Design review: a helical minibinder against the flagellar chaperone FlgN

The target is FlgN, a flagellar export chaperone from Oceanospirillaceae, and the site is a long helical surface with two characters. Leucines such as target L43, L57, L123, L133 and L136 form greasy strips that reward close packing. Among them stand charged and polar groups, including target D44, N50, R51, K53, Q54, R67 and E120, which lose water when covered and need a partner in return. A binder must fill the strips without stranding the polar groups. All structures and binding outcomes below are computed predictions, not laboratory results, and whether any of these designs binds is unknown.

The starting minibinder has 91 residues. Its helix 4 carries most of the interface, helices 1 and 3 flank it, and a C-terminal loop reaches target R67 and I64. Residues of FlgN are always labelled as the target's; all others belong to the binder.

Target sequence: MSAILSDDHRQQLDTLIHQGIERLVQLQALLEAELEALQSRALDPLQHNNRAKQECLLAIDRNIRERNTLLEQAGIRSDRASVTRCIEQQPEPARLGLGESWRSLESELDKVKQLNQRNEQVLLRNKQSADQLLALLQGHAQGNTLYDQKGDKGRYEGQRSLGKA

Starting binder sequence: DLEKILKILEKYSDDFPPEAREKLKELKKTDPNDPAAYVILFELLRELEEKSKNPRIRRILFILTLEVMNEFFSYLMEHNGVDDVVDVSSD

This is the structural model for those sequences.
Amino acid sequence: MSAILSDDHRQQLDTLIHQGIERLVQLQALLEAELEALQSRALDPLQHNNRAKQECLLAIDRNIRERNTLLEQAGIRSDRASVTRCIEQQPEPARLGLGESWRSLESELDKVKQLNQRNEQVLLRNKQSADQLLALLQGHAQGNTLYDQKGDKGRYEGQRSLGKA
Amino acid sequence: DLEKILKILEKYSDDFPPEAREKLKELKKTDPNDPAAYVILFELLRELEEKSKNPRIRRILFILTLEVMNEFFSYLMEHNGVDDVVDVSSD
Repeated sequence: MSAILSDDHRQQLDTLIHQGIERLVQLQALLEAELEALQSRALDPLQHNNRAKQECLLAIDRNIRERNTLLEQAGIRSDRASVTRCIEQQPEPARLGLGESWRSLESELDKVKQLNQRNEQVLLRNKQSADQLLALLQGHAQGNTLYDQKGDKGRYEGQRSLGKA
Repeated sequence: DLEKILKILEKYSDDFPPEAREKLKELKKTDPNDPAAYVILFELLRELEEKSKNPRIRRILFILTLEVMNEFFSYLMEHNGVDDVVDVSSD
């Protein structure tokens, strides 16, 4: 079934695609800064970058939800094949313009995926973080501080080498 | 992993700042497969990190926040509409 978008829906879709591209470019910069901070083990820059990354991811989530709502209102499923088919059915010049925007979004998404995968390798050292949190909280909740009542520092403070950020 | 972190957080919630306790209550009402659970969880971890006076706990909470964020990132990339991993993996 052909899905010709109204002029209004085409403009909204293009706007949302470009906003998504801008956020993905922003995320790429944050992922580069994240790697540099992780490699230098500088916690202050990493904390600031972490907050910006969180806000950027939330903005991307909102952008995706808005785009999917727009597509649903136009009767188009939000999967890649359905969106690609929809764009290919639009009259010129919209077909060309939306096609270029969509391919740019795909390209920026691929870059973001590669950068995130690279950063995840650095973070593999963090796989014990949940166990470290558990040990510290269990000591705290038992009425013990991180030091026992005799002044000995608790040995369960332990191994943090995997996440030396 | 998230389930383990959530159980730990719930067990010790009586010691949390009020804002963190409210976030935990909200998280418990949220479907753990709903992406909103990730958002609530990093807001909770951030609150705990900012209010902790123990530098070692702060570092661990910060790193756990990064782990949660990477899981959220994976979710967003799978559901961006340009990724054609489309079968039944929309959970």

1. The first variant carries L66P and N80D. L66, on helix 4, packs on target N50 and L123. N80, in the loop after that helix, packs on target I64 and L109 and hydrogen-bonds to target R67 through both side chain and backbone. The pair is predicted to improve binding, and the variant becomes the parent. P66 keeps only target L123, while neighbouring T65 now packs on target N50. D80 keeps target I64 and forms a salt bridge with target R67. Opposite charges meeting at that arginine probably help, but the pose also shifts and the two mutations are not separated.

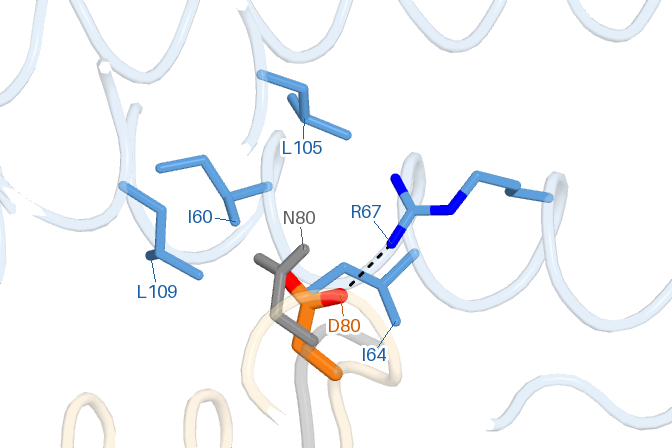
Close-up of N80D with target residues I60, I64, R67, L105 and L109; the old side chain is gray, the new one orange and the target's residues blue. Each close-up shows one of several predicted models, with close polar atoms joined by dashes; the text counts only contacts that most of the models share.

2. Two helix 3 mutations come next, F42H and R46V. In the parent, F42 packs on target Q54 and L58, and R46 lies close to target R51, a like charge. By the model this variant is less likely to bind, so the parent stays. H42 hydrogen-bonds to target Q54 but gives up target L58, which V39 now covers. V46 makes only slight contact with target R51. Removing the like charge brings no visible benefit; the loss of the salt bridge between E49 and target R51 may contribute to the decline.

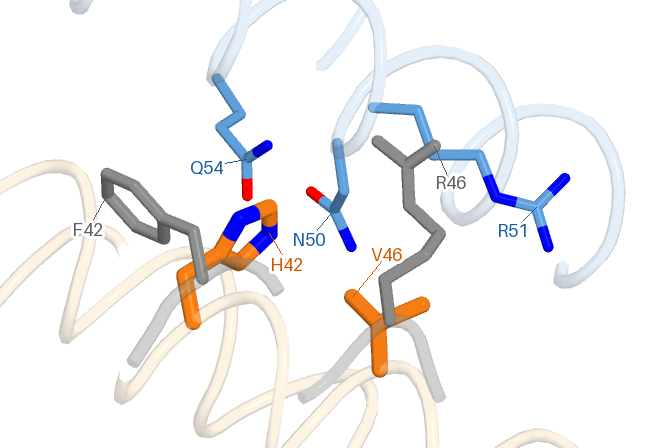
Close-up of F42H and R46V, with the old binder laid onto the new pose and target residues N50, R51 and Q54 drawn.

3. This variant combines E49I on helix 3 with F62E on helix 4. E49 forms a salt bridge with target R51, and F62 packs on target L43 and L46. Together the mutations are predicted to be severely damaging, and the model no longer settles on a reliable binding pose. The parent is kept. A likely reason is that charge and greasiness are each misplaced: isoleucine cannot pair with target R51, and glutamate is a poor match for two leucines. Which mutation costs more is unresolved.

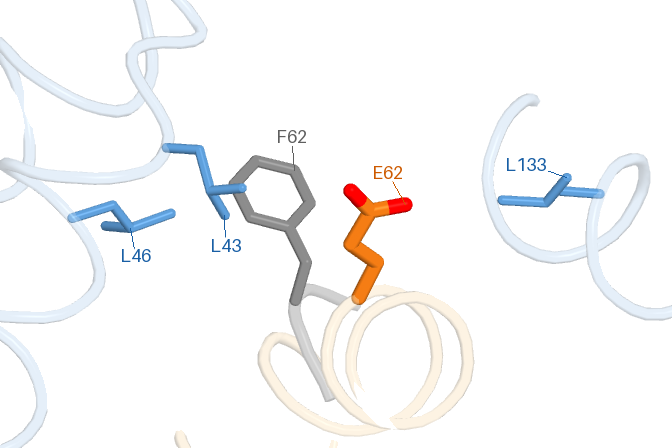
Close-up of F62E, with the variant laid onto the earlier design's pose and target residues L43, L46 and L133 drawn.

4. Four mutations are made together: V39W, L76R, M77V and V82M. V39 only grazes target L58. L76 packs on target L57 and D61, and M77 on target L109 and K113. V82, in the loop, packs on target W102, L105, E106 and L109, and its backbone hydrogen-bonds to target R80. The variant is far inferior to the parent by the score and is dropped. W39 does pack on target L58, and R76 pairs with target D61 but sits near target R65, a like charge. V77 moves to target I64, and M82 keeps the backbone bond but loses target W102 and E106. The broad loss of packing, which includes F72 leaving target L58, may outweigh the gains; no single mutation can be blamed.

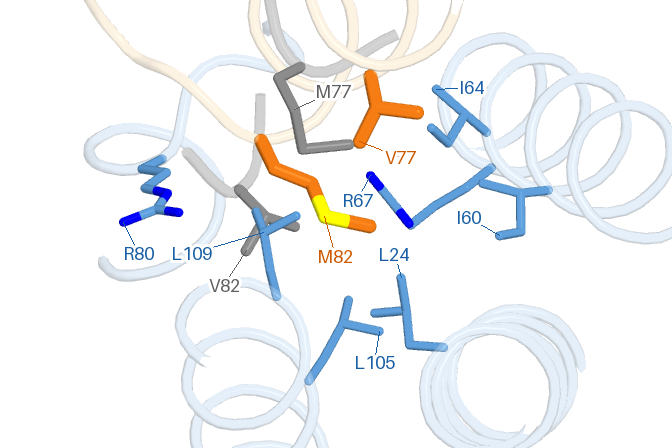
Close-up of V82M and M77V with target residues L24, I60, I64, R67, R80, L105 and L109.

5. Here E49D is paired with S89A. E49 holds its salt bridge with target R51, while S89, near the C-terminus, has no steady contact with the target. The variant is predicted to weaken binding greatly, with no dependable pose, and the parent remains. Aspartate keeps the negative charge but is one carbon shorter, so it may not reach target R51 as well. That seems a small change for so large a fall, and the contacts do not fully account for it.

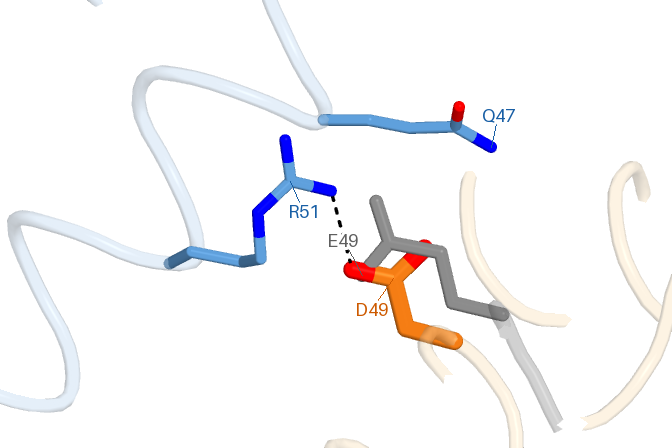
Close-up of E49D with target residues Q47 and R51.

6. The next variant brings D15F, F42H, M69Q and V85W. D15 on helix 1 and V85 in the C-terminal loop have no steady target contact. F42 packs on target Q54 and L58, and M69 on target N50, K53, Q54 and L57. The combination is predicted to be advantageous and is carried forward as the new parent. Q69 still packs on target K53 and L57, and its side chain now hydrogen-bonds to target Q54 and to the backbone of target N50. H42 retains target Q54 only, F15 just grazes target Y147, and W85 finds nothing steady. The shifted pose also brings I8 onto target A130 and Y12 onto target L134. The polar amide at 69 plausibly suits this polar patch, though the gain belongs to the set.

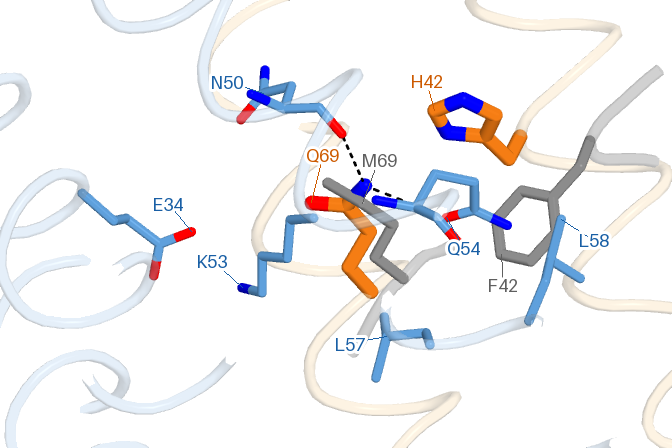
Close-up of M69Q and F42H with target residues E34, N50, K53, Q54, L57 and L58.

7. F62L is made alone. F62 packs on target L43 and Q47, and its backbone hydrogen-bonds to target N50. This variant is superior to its parent by the score and replaces it. L62 keeps all three of those contacts. Nearby, R58 gains a salt bridge with target D44 and a hydrogen bond to target Q47, while N70 gains a hydrogen bond to target E120. Y12 loses its hydrogen bond to target Q138. Leucine is smaller than phenylalanine yet still greasy, and the better placing of R58 may be part of the benefit.

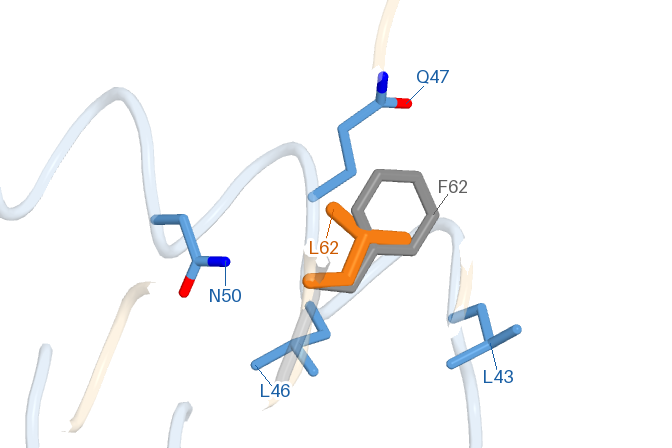
Close-up of F62L with target residues L43, L46, Q47 and N50.

8. One mutation at each end of the binder, I8F and G81P, makes up this variant. I8 packs on target A130 and L134; G81 forms a backbone-to-backbone hydrogen bond with target R80. The change is predicted to be tolerated, with binding about level, and the parent is retained. F8 spreads over target L133, L134 and L137. P81 packs on target S78, D79, V83 and W102, but the backbone bond is gone, as is the salt bridge between K4 and target D131. The added packing and the lost polar contacts may roughly cancel.

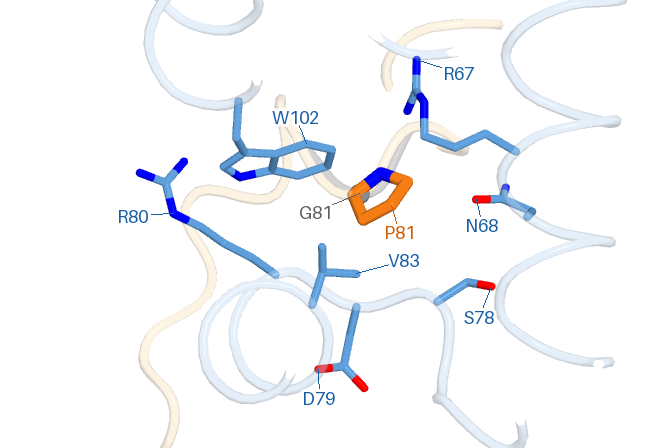
Close-up of G81P with target residues R67, N68, S78, D79, R80, V83 and W102.

9. R46N and R58Y remove two arginines. R46 packs on target R51 despite the like charges, whereas R58 forms a salt bridge with target D44 and a hydrogen bond to target Q47. The model expects a large loss of binding and offers no trustworthy pose, so the parent stands. Tyrosine is uncharged and cannot replace the salt bridge to target D44, which is a likely part of the cost. The share due to R46N is unknown.

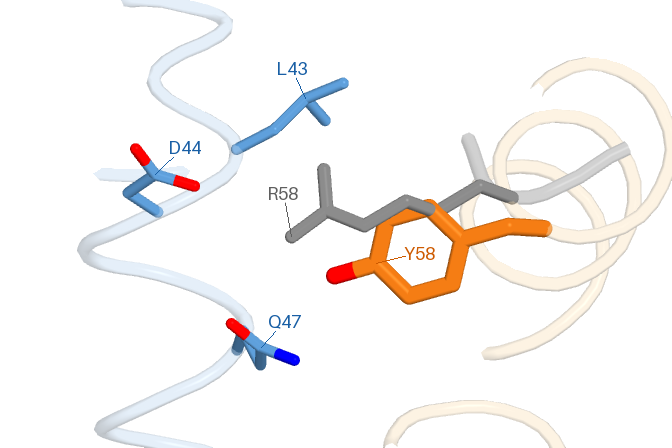
Close-up of R58Y, with the variant laid onto the earlier design's pose and target residues L43, D44 and Q47 drawn.

10. Four mutations are spread over three helices: F15I, E50Q, I63M and F72M. F15 packs on target H140 and A141. E50 packs on target R51 and forms a salt bridge with it. I63 lies lightly against target L46, L123, N126 and S129, and F72 packs on target L57 and L58. Predicted binding is essentially unchanged, and the parent is not replaced. I15 and Q50 make only light contacts, at target L137 and at target Q47 and R51. M63 packs on target L38 and N126, and M72 keeps target L57. Glutamine lacks the charge for a salt bridge, a loss that new packing elsewhere may offset.

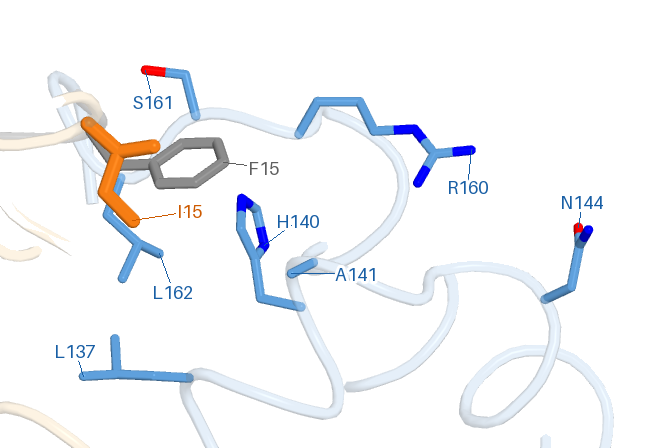
Close-up of F15I with target residues L137, H140, A141, N144, R160, S161 and L162.

11. N70S is a single mutation in the middle of helix 4, where N70 hydrogen-bonds to target K53 and E120. It is predicted to be highly damaging, and the parent is kept. S70 still hydrogen-bonds to target E120 and adds target N116, but it no longer reaches target K53. The pose shifts, costing K4 its salt bridge with target D131 and V39 its packing on target L58. The shorter side chain may be unable to hold both charged partners, though the contacts do not explain so steep a drop.

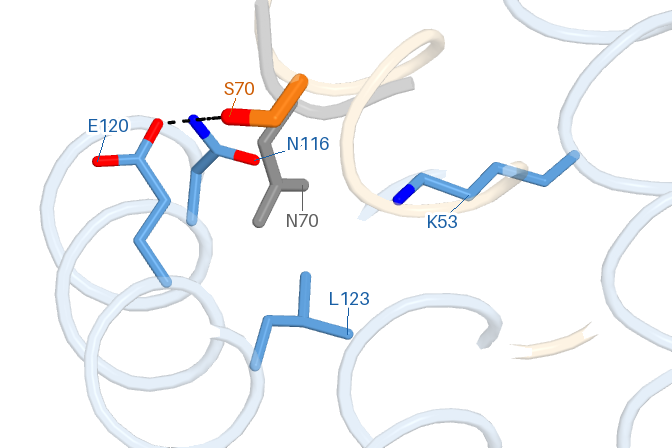
Close-up of N70S with target residues K53, N116, E120 and L123.

12. K4H and R58P alter two positively charged positions. K4 forms a salt bridge with target D131; R58 forms one with target D44 and also hydrogen-bonds to target Q47. Binding is predicted to be much impaired, again without a reliable pose, and the parent holds. Proline has no charge to offer target D44, and histidine is a weaker source of positive charge than lysine. Either loss could contribute, and the variant does not separate them.

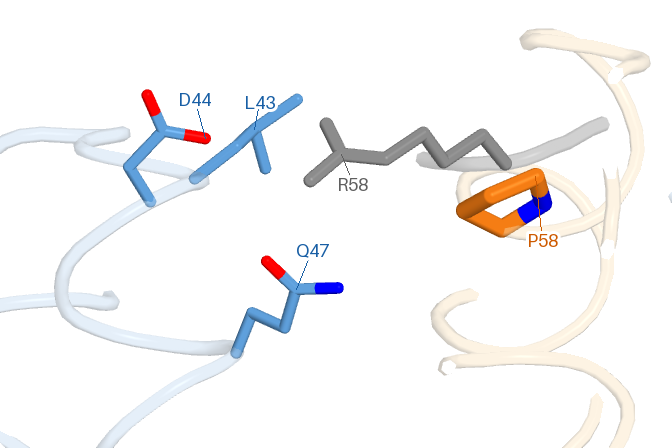
Close-up of R58P, with the variant laid onto the earlier design's pose and target residues L43, D44 and Q47 drawn.

13. This variant holds I8K, I57L, R59K and Q69K. I8 packs on target A130 and L134, I57 on target L136, and R59 on target L43. Q69 packs on target K53 and L57 and hydrogen-bonds to target Q54 and to the backbone of target N50. By the model the variant is far less likely to bind, no pose is dependable, and the parent continues. The new lysines are plausible culprits: one places charge against greasy target L134, the other a positive charge beside target K53. I57L and R59K are milder changes, but their effects are not isolated.

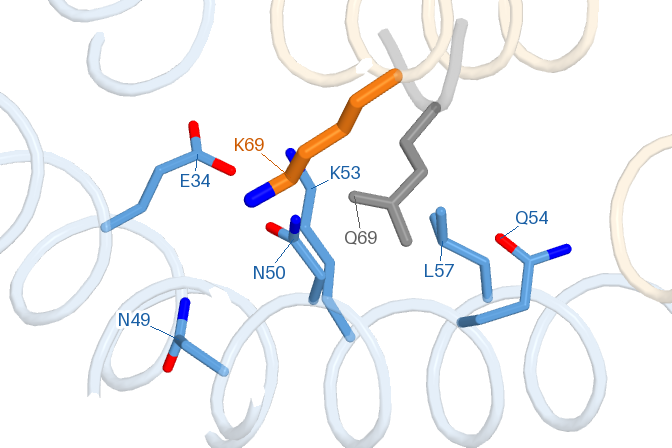
Close-up of Q69K, with the variant laid onto the earlier design's pose and target residues E34, N49, N50, K53, Q54 and L57 drawn.

14. F15H, R46Y, Q69Y and F72L are combined next. F15 packs on target H140 and A141, R46 on target R51, and F72 on target L57 and L58. Q69 has the packing and hydrogen bonds just described. The set is far inferior by the score and yields no reliable pose; the parent is unchanged. Tyrosine is bulkier than glutamine and lacks its amide, so the polar contacts around target N50 and Q54 may be lost. The other three mutations could also contribute.

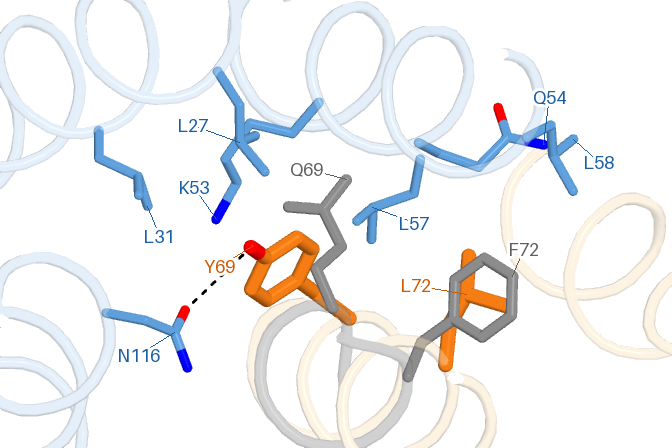
Close-up of Q69Y and F72L with target residues L27, L31, K53, Q54, L57, L58 and N116.

15. D84I is a lone loop mutation. D84 makes only slight contact with target R80. The mutation is predicted to be neutral, and the parent is kept. I84 packs on target W102, a greasy partner that suits it, but V82 leaves target L105 and N70 loses its hydrogen bond to target E120. These small exchanges may balance.

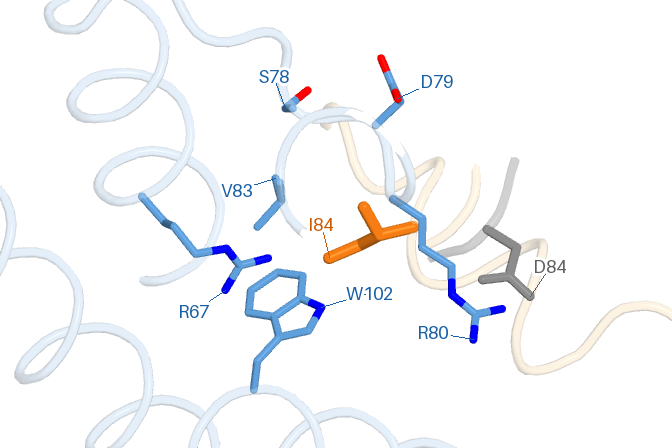
Close-up of D84I, with the old binder laid onto the new pose and target residues R67, S78, D79, R80, V83 and W102 drawn.

16. R56K, at the start of helix 4, swaps one positive residue for another. R56 packs on target L136. Despite the conserved charge, the mutation is predicted to weaken binding severely, and the parent stays. K56 packs on target L133 instead, and the pose shifts. E67 gains a salt bridge with target K127, but Y12, F15 and V39 lose packing on target Q138, A141 and L58 respectively. Arginine's larger head group may matter here, yet the contacts give no full explanation for the size of the loss.

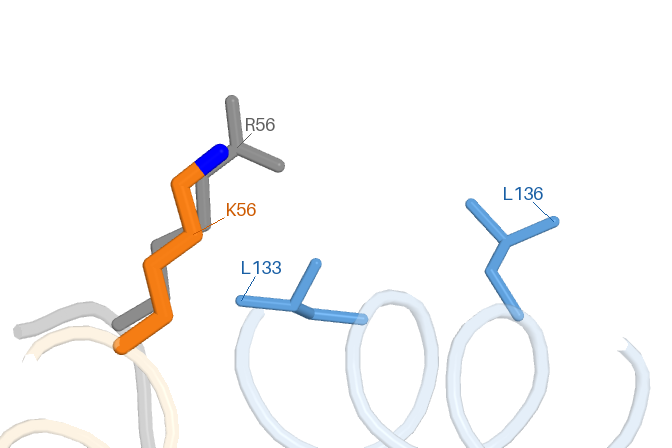
Close-up of R56K with target residues L133 and L136.

17. The last variant joins E67R with S89A. E67 packs on target L123 and hydrogen-bonds to target S129; S89 again has no steady contact. Predicted binding stays about the same, and the parent is not displaced. R67 of the binder keeps target L123 but loses target S129, while I8 adds packing on target L133. The retained greasy contact may be why the charge reversal is tolerated.

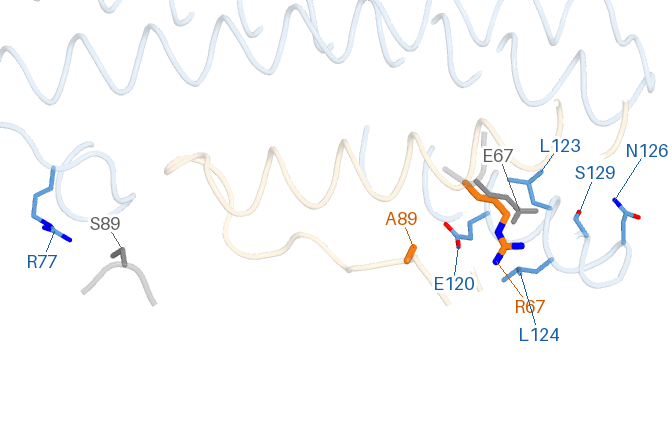
Close-up of E67R and S89A with target residues R77, E120, L123, L124, N126 and S129.

The best design overall is the variant from paragraph 7. It carries L66P, N80D, D15F, F42H, M69Q, V85W and F62L, and is predicted to bind far better than the start.

Final binder sequence: DLEKILKILEKYSDFFPPEAREKLKELKKTDPNDPAAYVILHELLRELEEKSKNPRIRRILLILTPEVQNEFFSYLMEHDGVDDWVDVSSD

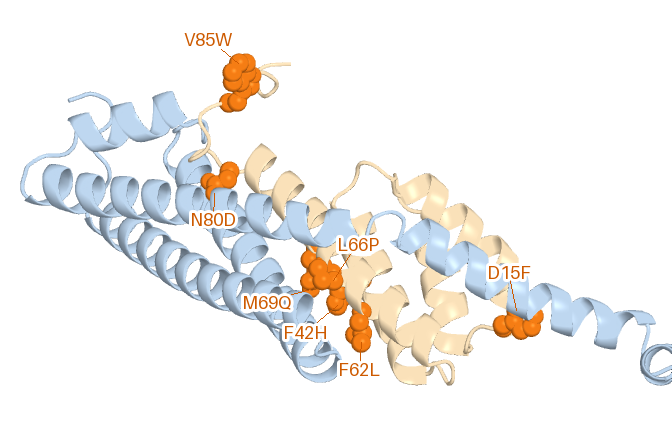
The whole final complex, with the target pale blue, the binder pale orange and the side chains that differ from the start shown as orange spheres.

What this target wants from a binder, as far as the predictions favor anything, is a greasy helix 4 with polar residues at exact places. Position 62 should be greasy and uncharged: leucine beats phenylalanine in a clean comparison, and glutamate appears only in a failed pair. Position 70 favors asparagine and position 56 arginine, since serine and lysine each fail there alone. Position 69 favors glutamine, which meets target N50 and Q54; lysine and tyrosine there occur only in failing sets.

Charges should be matched. Aspartate at 80 suits target R67, and arginine at 58 suits target D44; both variants that remove R58 fail, though each has a second mutation. Glutamate at 49 looks important opposite target R51. Isoleucine and aspartate both fail there in company, and S89A, the companion of E49D, is harmless in a later parent. R46 is best left alone despite its like-charged neighbour, because every variant that replaces it does worse, always alongside other changes.

Other positions give more freedom. Position 8 accepts phenylalanine in place of isoleucine, but lysine there belongs to a failed set. Positions 67 and 84 tolerate the changes tried, as does 81. Histidine at 42 appears in both a better and a worse variant, so it is acceptable in the right setting rather than proven helpful. The main things to avoid are charge against the leucine strips, unpaired charge near target R51 and D44, and the assumption that a conservative swap on helix 4 is safe.